A leucine in a loop of the target, a YopX domain-containing protein from candidate phyla bacteria, offers a hydrophobic foothold at a site that also includes several arginines. A 75-residue helical minibinder starts out resting against it. All structures and binding effects here are computed, so however reasonable they look, none is a measurement.

Target: MMNRVVARYIDGRTLRGYTTDFRPDAEVFHLVSREEEEEKSYTIVLNELKAVFFVKQLEGMDPKRPVIKRKFSDVKDKRLVGKKVKVVFNDGEELRGTTLGYSPKRKGFFFTPIDPESNNERIFAILSAVKDITFYD

Starting binder: RNIDFSGFNVSEKEVDLMLRYIIYVLKMSEEEAEEKLLFVIEKWRKEDPEADVLLLVDYNLQDFQQYLARRRRNQ

Here is the predicted structure of the unmutated complex.
């Protein structure tokens, strides 16, 4: 199964590509990027990342798309599976979604954006890059 | 529901939440969701018995998808 991912590093670098071996509890995974008609394989070290974004399209939908601050009440209850969460990264990025939870013993956790139009299907946030996690009822 | 989870030390509420997550968030069929959940529970008992089983649903998705792909090639 190929997943389209964007690996975002703590230092601001990004790599976009496909992976078949991402595991949240592993130290590394492999990302195949196709740029300039050339395939390159990268070994990605999870502890160097801010997050891994599982995306609908590698090109993105619109890089100038304004950030939409959706309220949790804007989404139908049946589509919100799990606990509502706001994640603030050390770099100031703030995202809202739902999660089944997290453990401080693990490298990161998954959450799903509340915005159905988001290019992000799921986000694996690296806990060392997260400033704050807030849960909502 | 075709699989009985009552013997796996998980509550009905946890089973329901995990199945709904697999179906609606991970977008799997109802049949695949039961197989995914069984796979997660069996893997959890072997590899990380102290982990919260809710967290393992998301953590083991890639392993389960690879498992399904191998089964389909062998059929």
């Amino acid at each position: 199964m190929m997943n389209r991912v964007v690996a975002r590093y703590i230092d601001g670098r990004t790599l976009r590509g496909y992976t078949t071996d991402f595991r949240p509890d592993a130290e590394v995974f492999h990302l195949v990027s196709r740029e300039e008609e050339e395939e390159k394989s990268y070994t990605i070290v999870l502890n160097e990342l801010k997050a891994v974004f599982f995306v609908k399209q590698l090109e993105g939908m619109d890089p100038k798309r304004p950030v939409i601050k959706r309220k949790f009440s804007d989404v139908k209850d049946k589509r919100l599976v799990g606990k509502k969460v706001k994640v603030v990264f050390n770099d100031g990025e703030e995202l809202r979604g739902t999660t089944l939870g997290y453990s401080p013993k693990r490298k990161g956790f998954f959450f799903t954006p509340i915005d159905p139009e988001s290019n992000n299907e799921r986000i694996f946030a690296i806990l060392s890059a997260v400033k704050d996690i807030t849960f909502y009822d | 529901r075709n699989i009985d989870f009552s013997g796996f030390n998980v509550s009905e509420k946890e089973v329901d939440l995990m199945l709904r997550y697999i179906i609606y968030v991970l977008k799997m069929s109802e049949e695949e969701a039961e197989e995914k959940l069984l796979f997660v529970i069996e893997k959890w008992r072997k590899e990380d018995p102290e982990a919260d089983v809710l967290l393992l649903v998301d953590y083991n998705l890639q392993d389960f998808q690879q498992y399904l792909a191998r089964r389909r090639r062998n059929q």

The binder's first helix lies against the target's Leu100 and Val81, while its third reaches the target's Arg106, Phe110 and Arg122. Every mutation is in the binder, and each variant is compared with the parent, meaning the best design so far.

The first variant changes leucine 55 to valine and leucine 56 to phenylalanine, both in helix 3. Leu55 lies on the target's Gly101, Tyr102 and Ser103, while Leu56 only grazes its Arg106. The result is a large predicted gain, and this becomes the parent. Val55 keeps the contacts with Gly101 and Tyr102, and Phe56 has no steady partner on the target. The binder shifts, bringing its Met18 onto the target's Leu100 and its Tyr21 onto Gly82, with a hydrogen bond to the Thr98 backbone. This reseating probably explains the gain, but neither mutation can be credited alone.

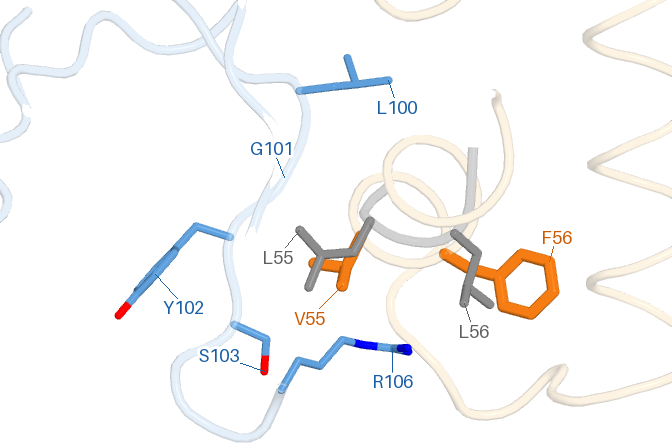
Leucine 55 to valine and leucine 56 to phenylalanine beside the target's Leu100 to Ser103 and Arg106, with old side chains gray, new ones orange and target residues blue. The close-ups each come from a single predicted structure, whose polar contacts are dashed; the text goes by what most predictions agree on, which may be fewer bonds.

Alanine 69 to glutamate alters a helix 4 residue with no steady target contact. Predicted binding is unchanged, and the parent stays. Glu69 reaches the target's Met1, but a charged side chain brushing a terminal methionine presumably adds little.

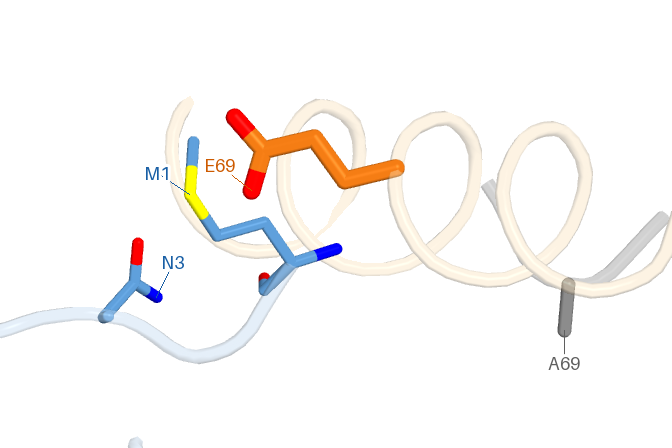
Alanine 69 to glutamate near the target's Met1 and Asn3, with the old binder laid onto the new pose.

In the loop after helix 3, glutamine 62 to asparagine shortens a residue that touches the target's Phe54 and Phe110 and hydrogen-bonds to its Arg122. The modelled interface holds level, so the mutation is not kept. Asn62 retains the hydrogen bond but leaves both rings, while the binder's Leu61 settles against Arg122, perhaps in compensation.

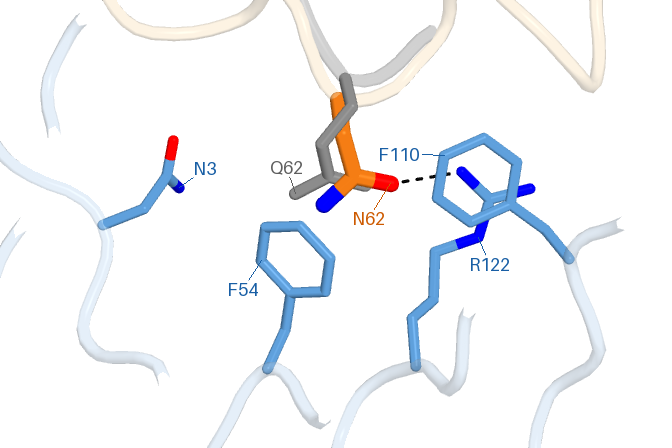
Glutamine 62 to asparagine with the target's Asn3, Phe54, Phe110 and Arg122.

Aspartate 58 to glutamate lengthens a helix 3 residue that hydrogen-bonds to the target's Thr99, touches Leu100 and holds Arg122 through a salt bridge and a backbone hydrogen bond. The modelled interface deteriorates. Glu58 still reaches Thr99 and Leu100 but loses Arg122, and the new contacts of the binder's Met18 and Tyr21 disappear. The charge is the same, so the extra methylene probably misplaces the carboxylate.

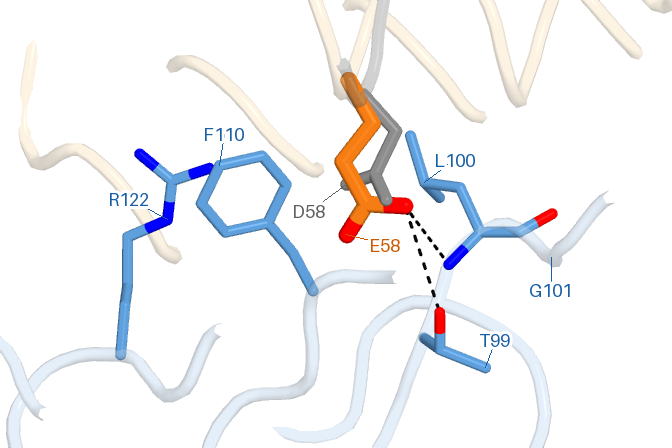
Aspartate 58 to glutamate among the target's Thr99, Leu100, Gly101, Phe110 and Arg122.

Helix 1 takes the next pair, arginine 20 to lysine and tyrosine 21 to phenylalanine. Arg20 rests on the target's Val81. Tyr21 spans its Val81, Gly82 and Thr98 to Leu100, hydrogen-bonding to Thr112 and the Thr98 backbone. This variant is a poorer predicted binder. Lys20 hardly reaches Val81, and Phe21 lies on Val81, Leu100 and Arg122 without either hydrogen bond. The missing hydroxyl is the natural suspect, though two things changed.

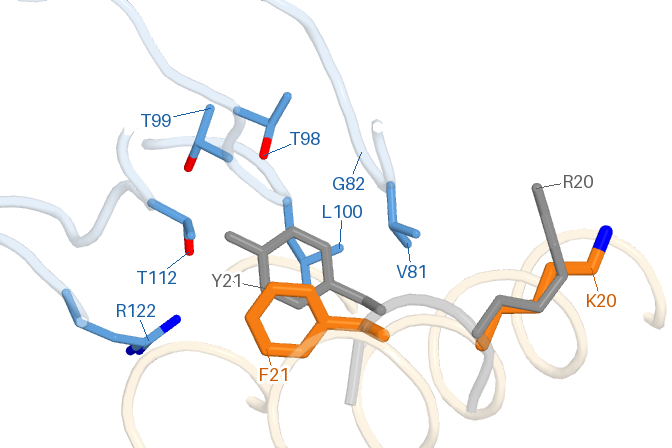
Arginine 20 to lysine and tyrosine 21 to phenylalanine near the target's Val81, Thr98, Leu100 and Thr112.

Arginine 20 to lysine returns, now with leucine 68 to valine in helix 4. Arg20 touches the target's Val81, and Leu68 has no regular partner. Predicted binding is about the same, and neither mutation is adopted. Lys20 covers Val81, probably with its aliphatic stem, while Val68 stays clear of the target. Since lysine is tolerated here, the previous loss more likely came from replacing Tyr21.

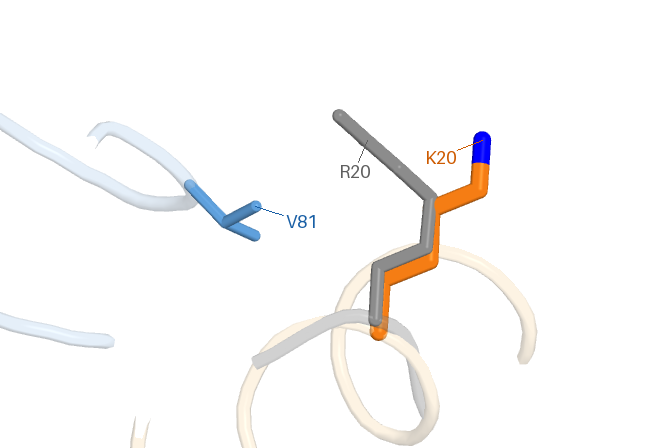
Arginine 20 to lysine beside the target's Val81.

Leucine 26 to phenylalanine enlarges a helix 1 residue that only skims the target's Thr112 and Arg122. The modelled interface improves, making this the new parent. Phe26 lies against the target's Glu121 and Arg122, whose long side chains can offer a ring a packing surface. The binder's Tyr24 also moves onto the target's Leu80 and Val81, and Tyr21 trades its Thr112 hydrogen bond for packing. The ring seems to fill space that leucine could not.

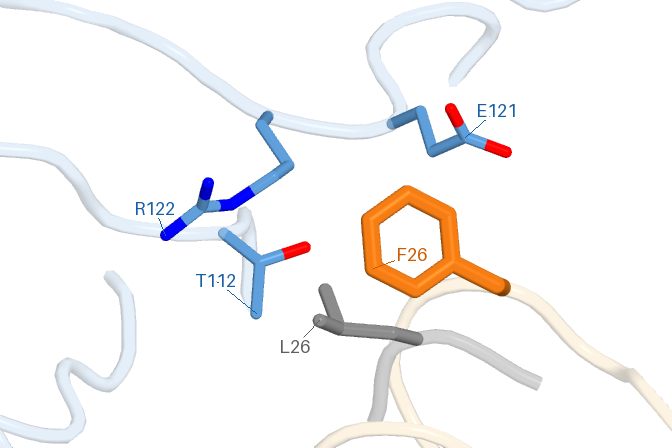
Leucine 26 to phenylalanine with the target's Thr112, Glu121 and Arg122.

Alanine 69 to glutamate is tried on this parent, where Ala69 touches the target's Met1. Predicted binding is reduced. Glu69 scarcely meets Met1, and although the binder's Tyr59 and Gln62 gain hydrogen bonds, its Met18 leaves the target's Leu100 and its Tyr21 loses Gly82 and the Thr98 backbone bond. The cost may come from disturbing this particular pose, since the same mutation was neutral earlier.

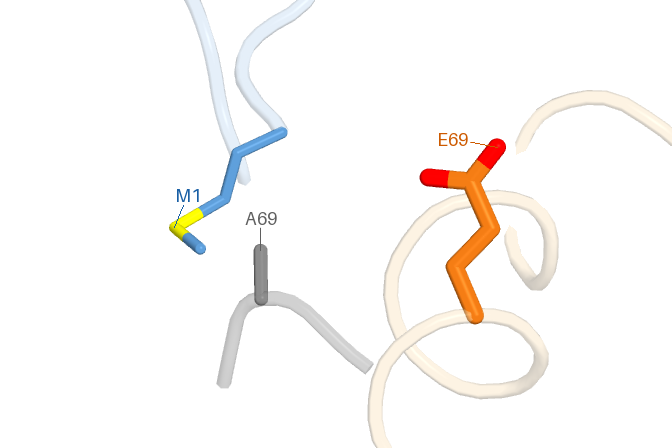
Alanine 69 to glutamate by the target's Met1, with the old binder superposed on the new pose.

Next door, arginine 70 to glutamine removes a charge that has only glancing contact with the target's Thr20. The predicted loss is large. Gln70 makes no steady contact, and the binder's Met18 and Tyr21 suffer the same distant losses. The local contacts do not explain an effect this big.

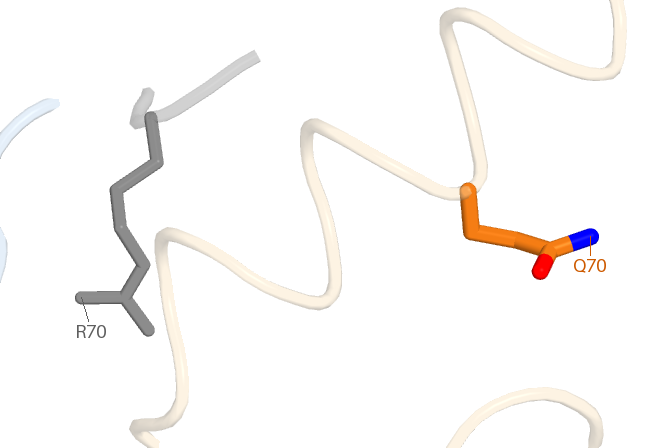
Arginine 70 to glutamine, with the old binder laid onto the new pose and no target residue near enough to draw.

Glutamine 62 to asparagine also gets another try. Gln62 now touches the target's Phe54 and Phe110, and its backbone hydrogen-bonds to Asn3. By the model, this variant is more likely to bind, and it becomes the parent. Asn62 keeps Phe54 and the backbone bond while adding hydrogen bonds to the target's Asn3 and Arg122. The binder's Phe64 also comes onto the target's Met1, Met2 and Thr20. The shorter amide apparently fits the arrangement reached with Phe26, so a once-neutral mutation now pays.

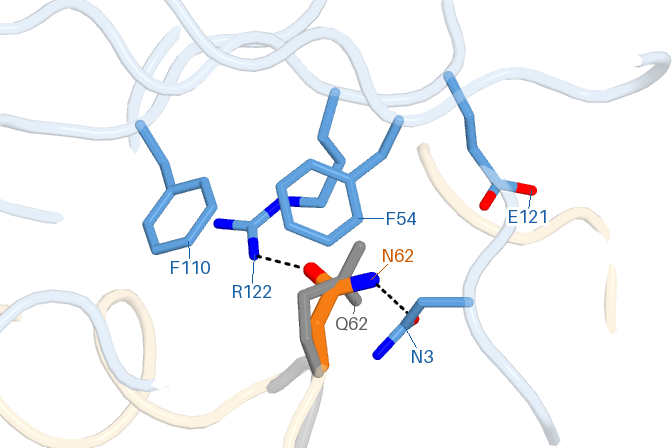
Glutamine 62 to asparagine amid the target's Asn3, Phe54, Phe110, Glu121 and Arg122.

Another variant combines lysine 36 to methionine with aspartate 58 to serine. Lys36, in helix 2, has no steady contact, whereas Asp58 bonds to the target's Thr99, Arg122 and the backbone of Leu100 and Gly101. Predicted binding is reduced. Met36 stays off the target, and Ser58 hydrogen-bonds only to Arg122. Losing the salt bridge and the grip on the loop is the likely cause, though the pairing leaves that unproven.

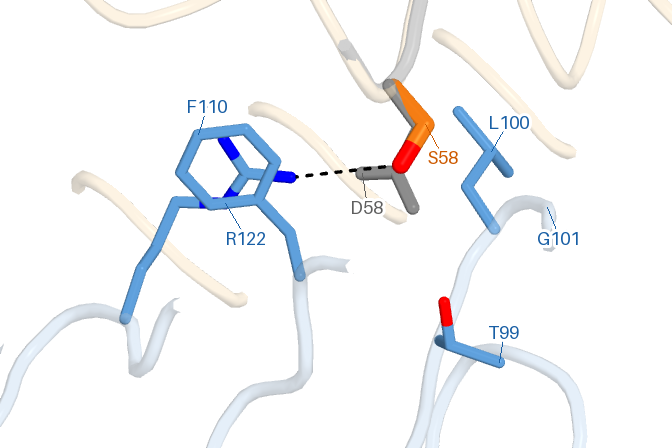
Aspartate 58 to serine with the target's Thr99 to Gly101, Phe110 and Arg122.

Phenylalanine 64 to valine trims the helix 4 ring that covers the target's Met1, Met2 and Thr20. This brings a predicted loss. Val64 reaches only Met1, and is probably too small to span the patch.

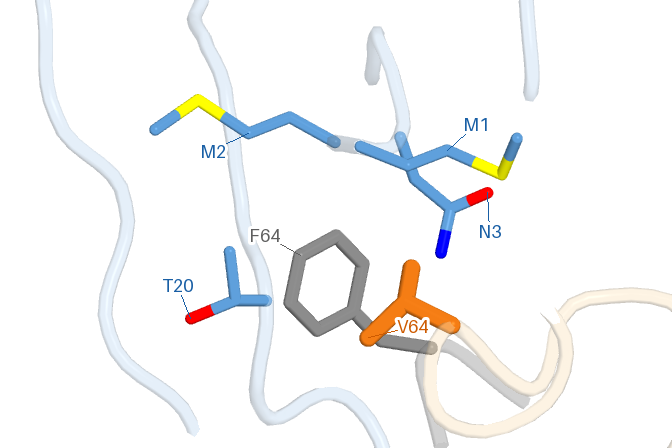
Phenylalanine 64 to valine next to the target's Met1, Met2, Asn3 and Thr20.

Tyrosine 24 to proline replaces a helix 1 residue lying on the target's Leu80, Val81 and Thr112. The modelled interface deteriorates. Pro24 has no lasting contact, and the binder's Met18 and Tyr21 lose contacts too. Besides removing the ring, proline lacks the backbone NH that a helix uses, so it may distort this stretch.

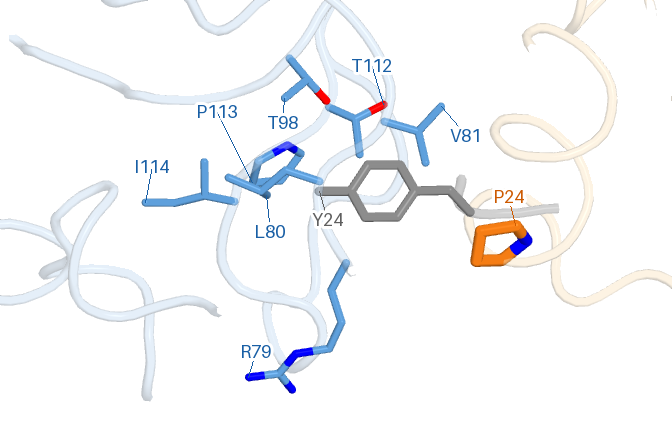
Tyrosine 24 to proline facing the target's Leu80, Val81 and Thr112.

Asparagine 2 to lysine changes a loop residue at the binder's N-terminus, out of contact with the target. Predicted binding is unchanged, and the parent stands. Lys2 finds no partner either, which probably explains it.

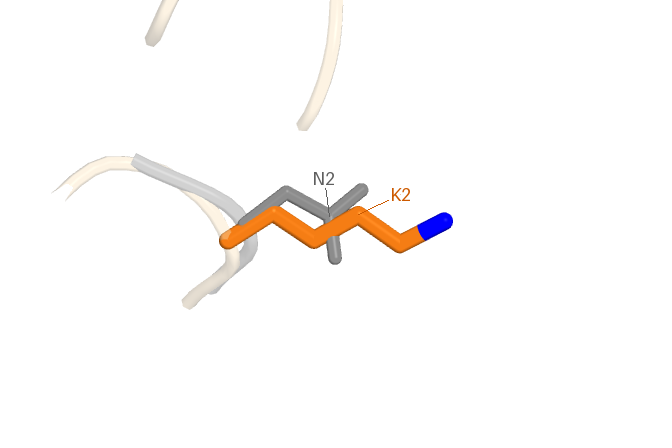
Asparagine 2 to lysine, with no target residue close enough to show.

Leucine 17 to isoleucine is then paired with aspartate 58 to serine. Leu17, in helix 1, sits on the target's Leu100, and Asp58 links that loop to Arg122. The variant is a far poorer predicted binder. The pose shifts, Ile17 only brushes Val81 and Leu100, and Ser58 touches Leu100 with no hydrogen bonds. The drop exceeds that of the other serine variant, perhaps because two contacts around Leu100 weaken together.

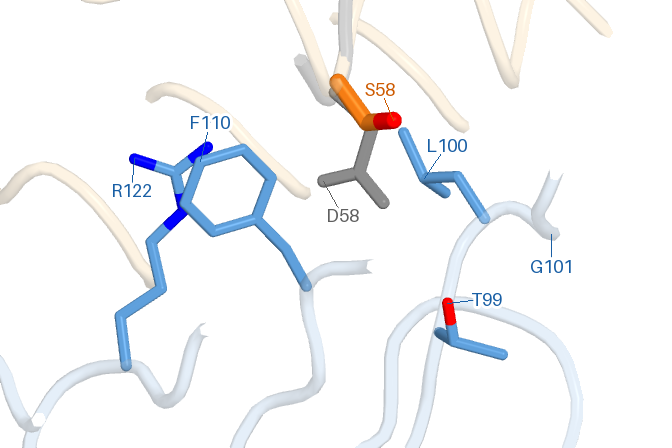
Aspartate 58 to serine alongside the target's Thr99, Leu100, Gly101, Phe110 and Arg122.

Leucine 17 to isoleucine also appears with alanine 69 to glutamate. Leu17 rests on the target's Leu100, while Ala69 has no steady contact in this parent. The modelled interface is about as good as before, and neither mutation is kept. Ile17 again makes only light contact, Glu69 touches the target's Met2, and the binder's Gln66 gains hydrogen bonds to the target's Asn3 and Asp21 backbone. These may offset a small cost, but isoleucine looks tolerable, which points to Ser58 as the main problem in the previous variant.

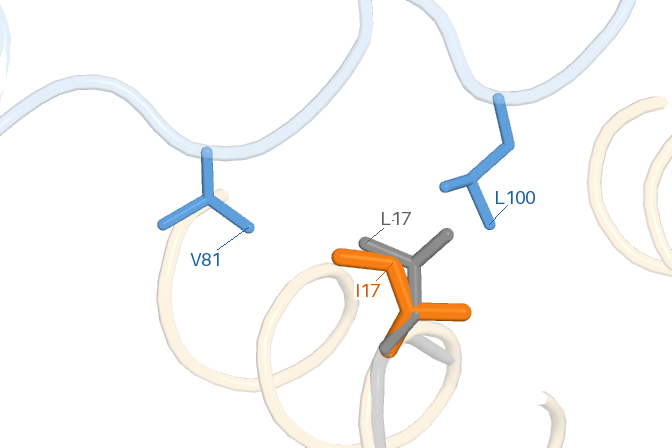
Leucine 17 to isoleucine by the target's Val81 and Leu100.

Glutamate 50 to lysine reverses the charge of a loop residue with no steady target contact. There is no clear predicted gain or loss, so the parent remains. Lys50 is also unpartnered, presumably too far away for its charge to matter.

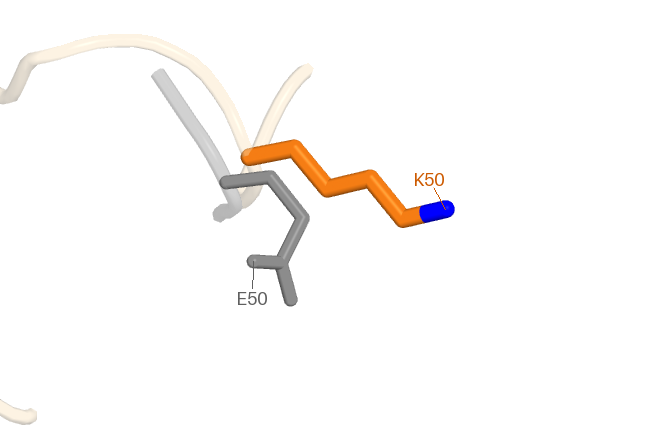
Glutamate 50 to lysine, with no target residue within drawing range.

Valine 57 to leucine comes together with phenylalanine 64 to isoleucine. Val57, in helix 3, touches the target's Leu100, and Phe64 covers its Met1, Met2 and Thr20. By the model, the variant is much less likely to bind. No reliable pose emerges, so there are no new contacts to read. Leucine may crowd Leu100 while isoleucine, like valine, covers too little at position 64, but the effects cannot be separated.

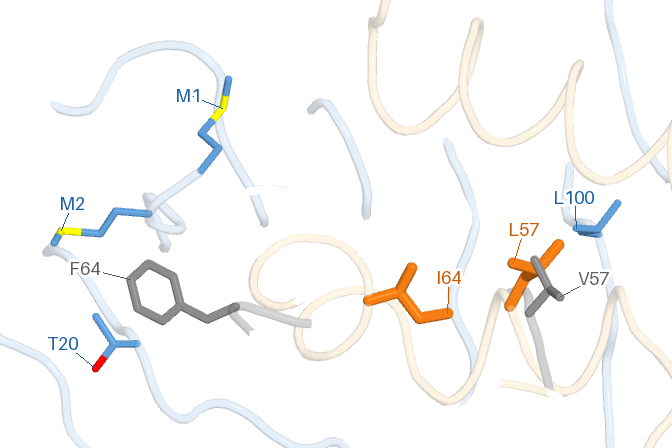
Valine 57 to leucine and phenylalanine 64 to isoleucine, laid onto the parent's pose with the target's Met1, Met2, Thr20 and Leu100.

The best design therefore carries leucine 26 to phenylalanine, leucine 55 to valine, leucine 56 to phenylalanine and glutamine 62 to asparagine. It is a far better predicted binder than the start, with a confidently modelled interface.

Final binder: RNIDFSGFNVSEKEVDLMLRYIIYVFKMSEEEAEEKLLFVIEKWRKEDPEADVLVFVDYNLNDFQQYLARRRRNQ

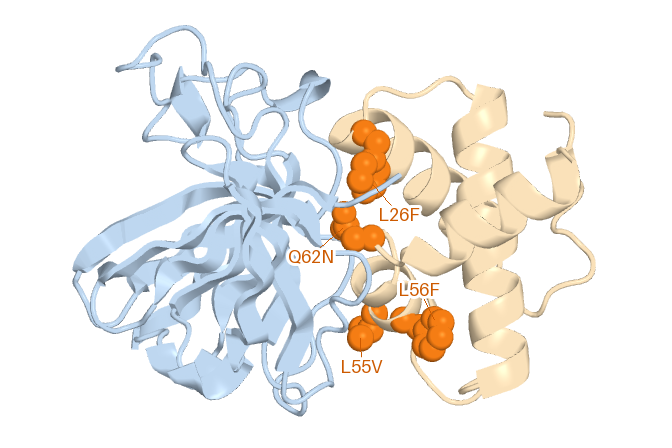
The final complex, with the target pale blue, the binder pale orange and side chains that differ from the start as orange spheres.

The predictions favor a binder that surrounds the target's Leu100 with nonpolar side chains, here Leu17, Met18, Leu54 and Val57, in the pose reached with Val55 and Phe56 together. Beside them they favor aspartate at binder position 58, a short carboxylate joining the target's Thr99 to Gly101 loop to Arg122, and tyrosine at 21, able to bond to the target's Thr98 backbone. Asparagine at 62 suits the target's Asn3 and Arg122 once Phe26 is present.

They also favor rings at the edges: the binder's Tyr24 on the target's Leu80 and Val81, Phe26 on Glu121 and Arg122, and Phe64 on Met1, Met2 and Thr20. Binder positions 2 and 50 accept lysine, and Arg70 is worth keeping for reasons that remain unclear. The changes to avoid are a longer or uncharged residue at 58, loss of the hydroxyl at 21, proline at 24 and a smaller aliphatic residue at 64, while glutamate at 69 brings no predicted gain in any setting tried.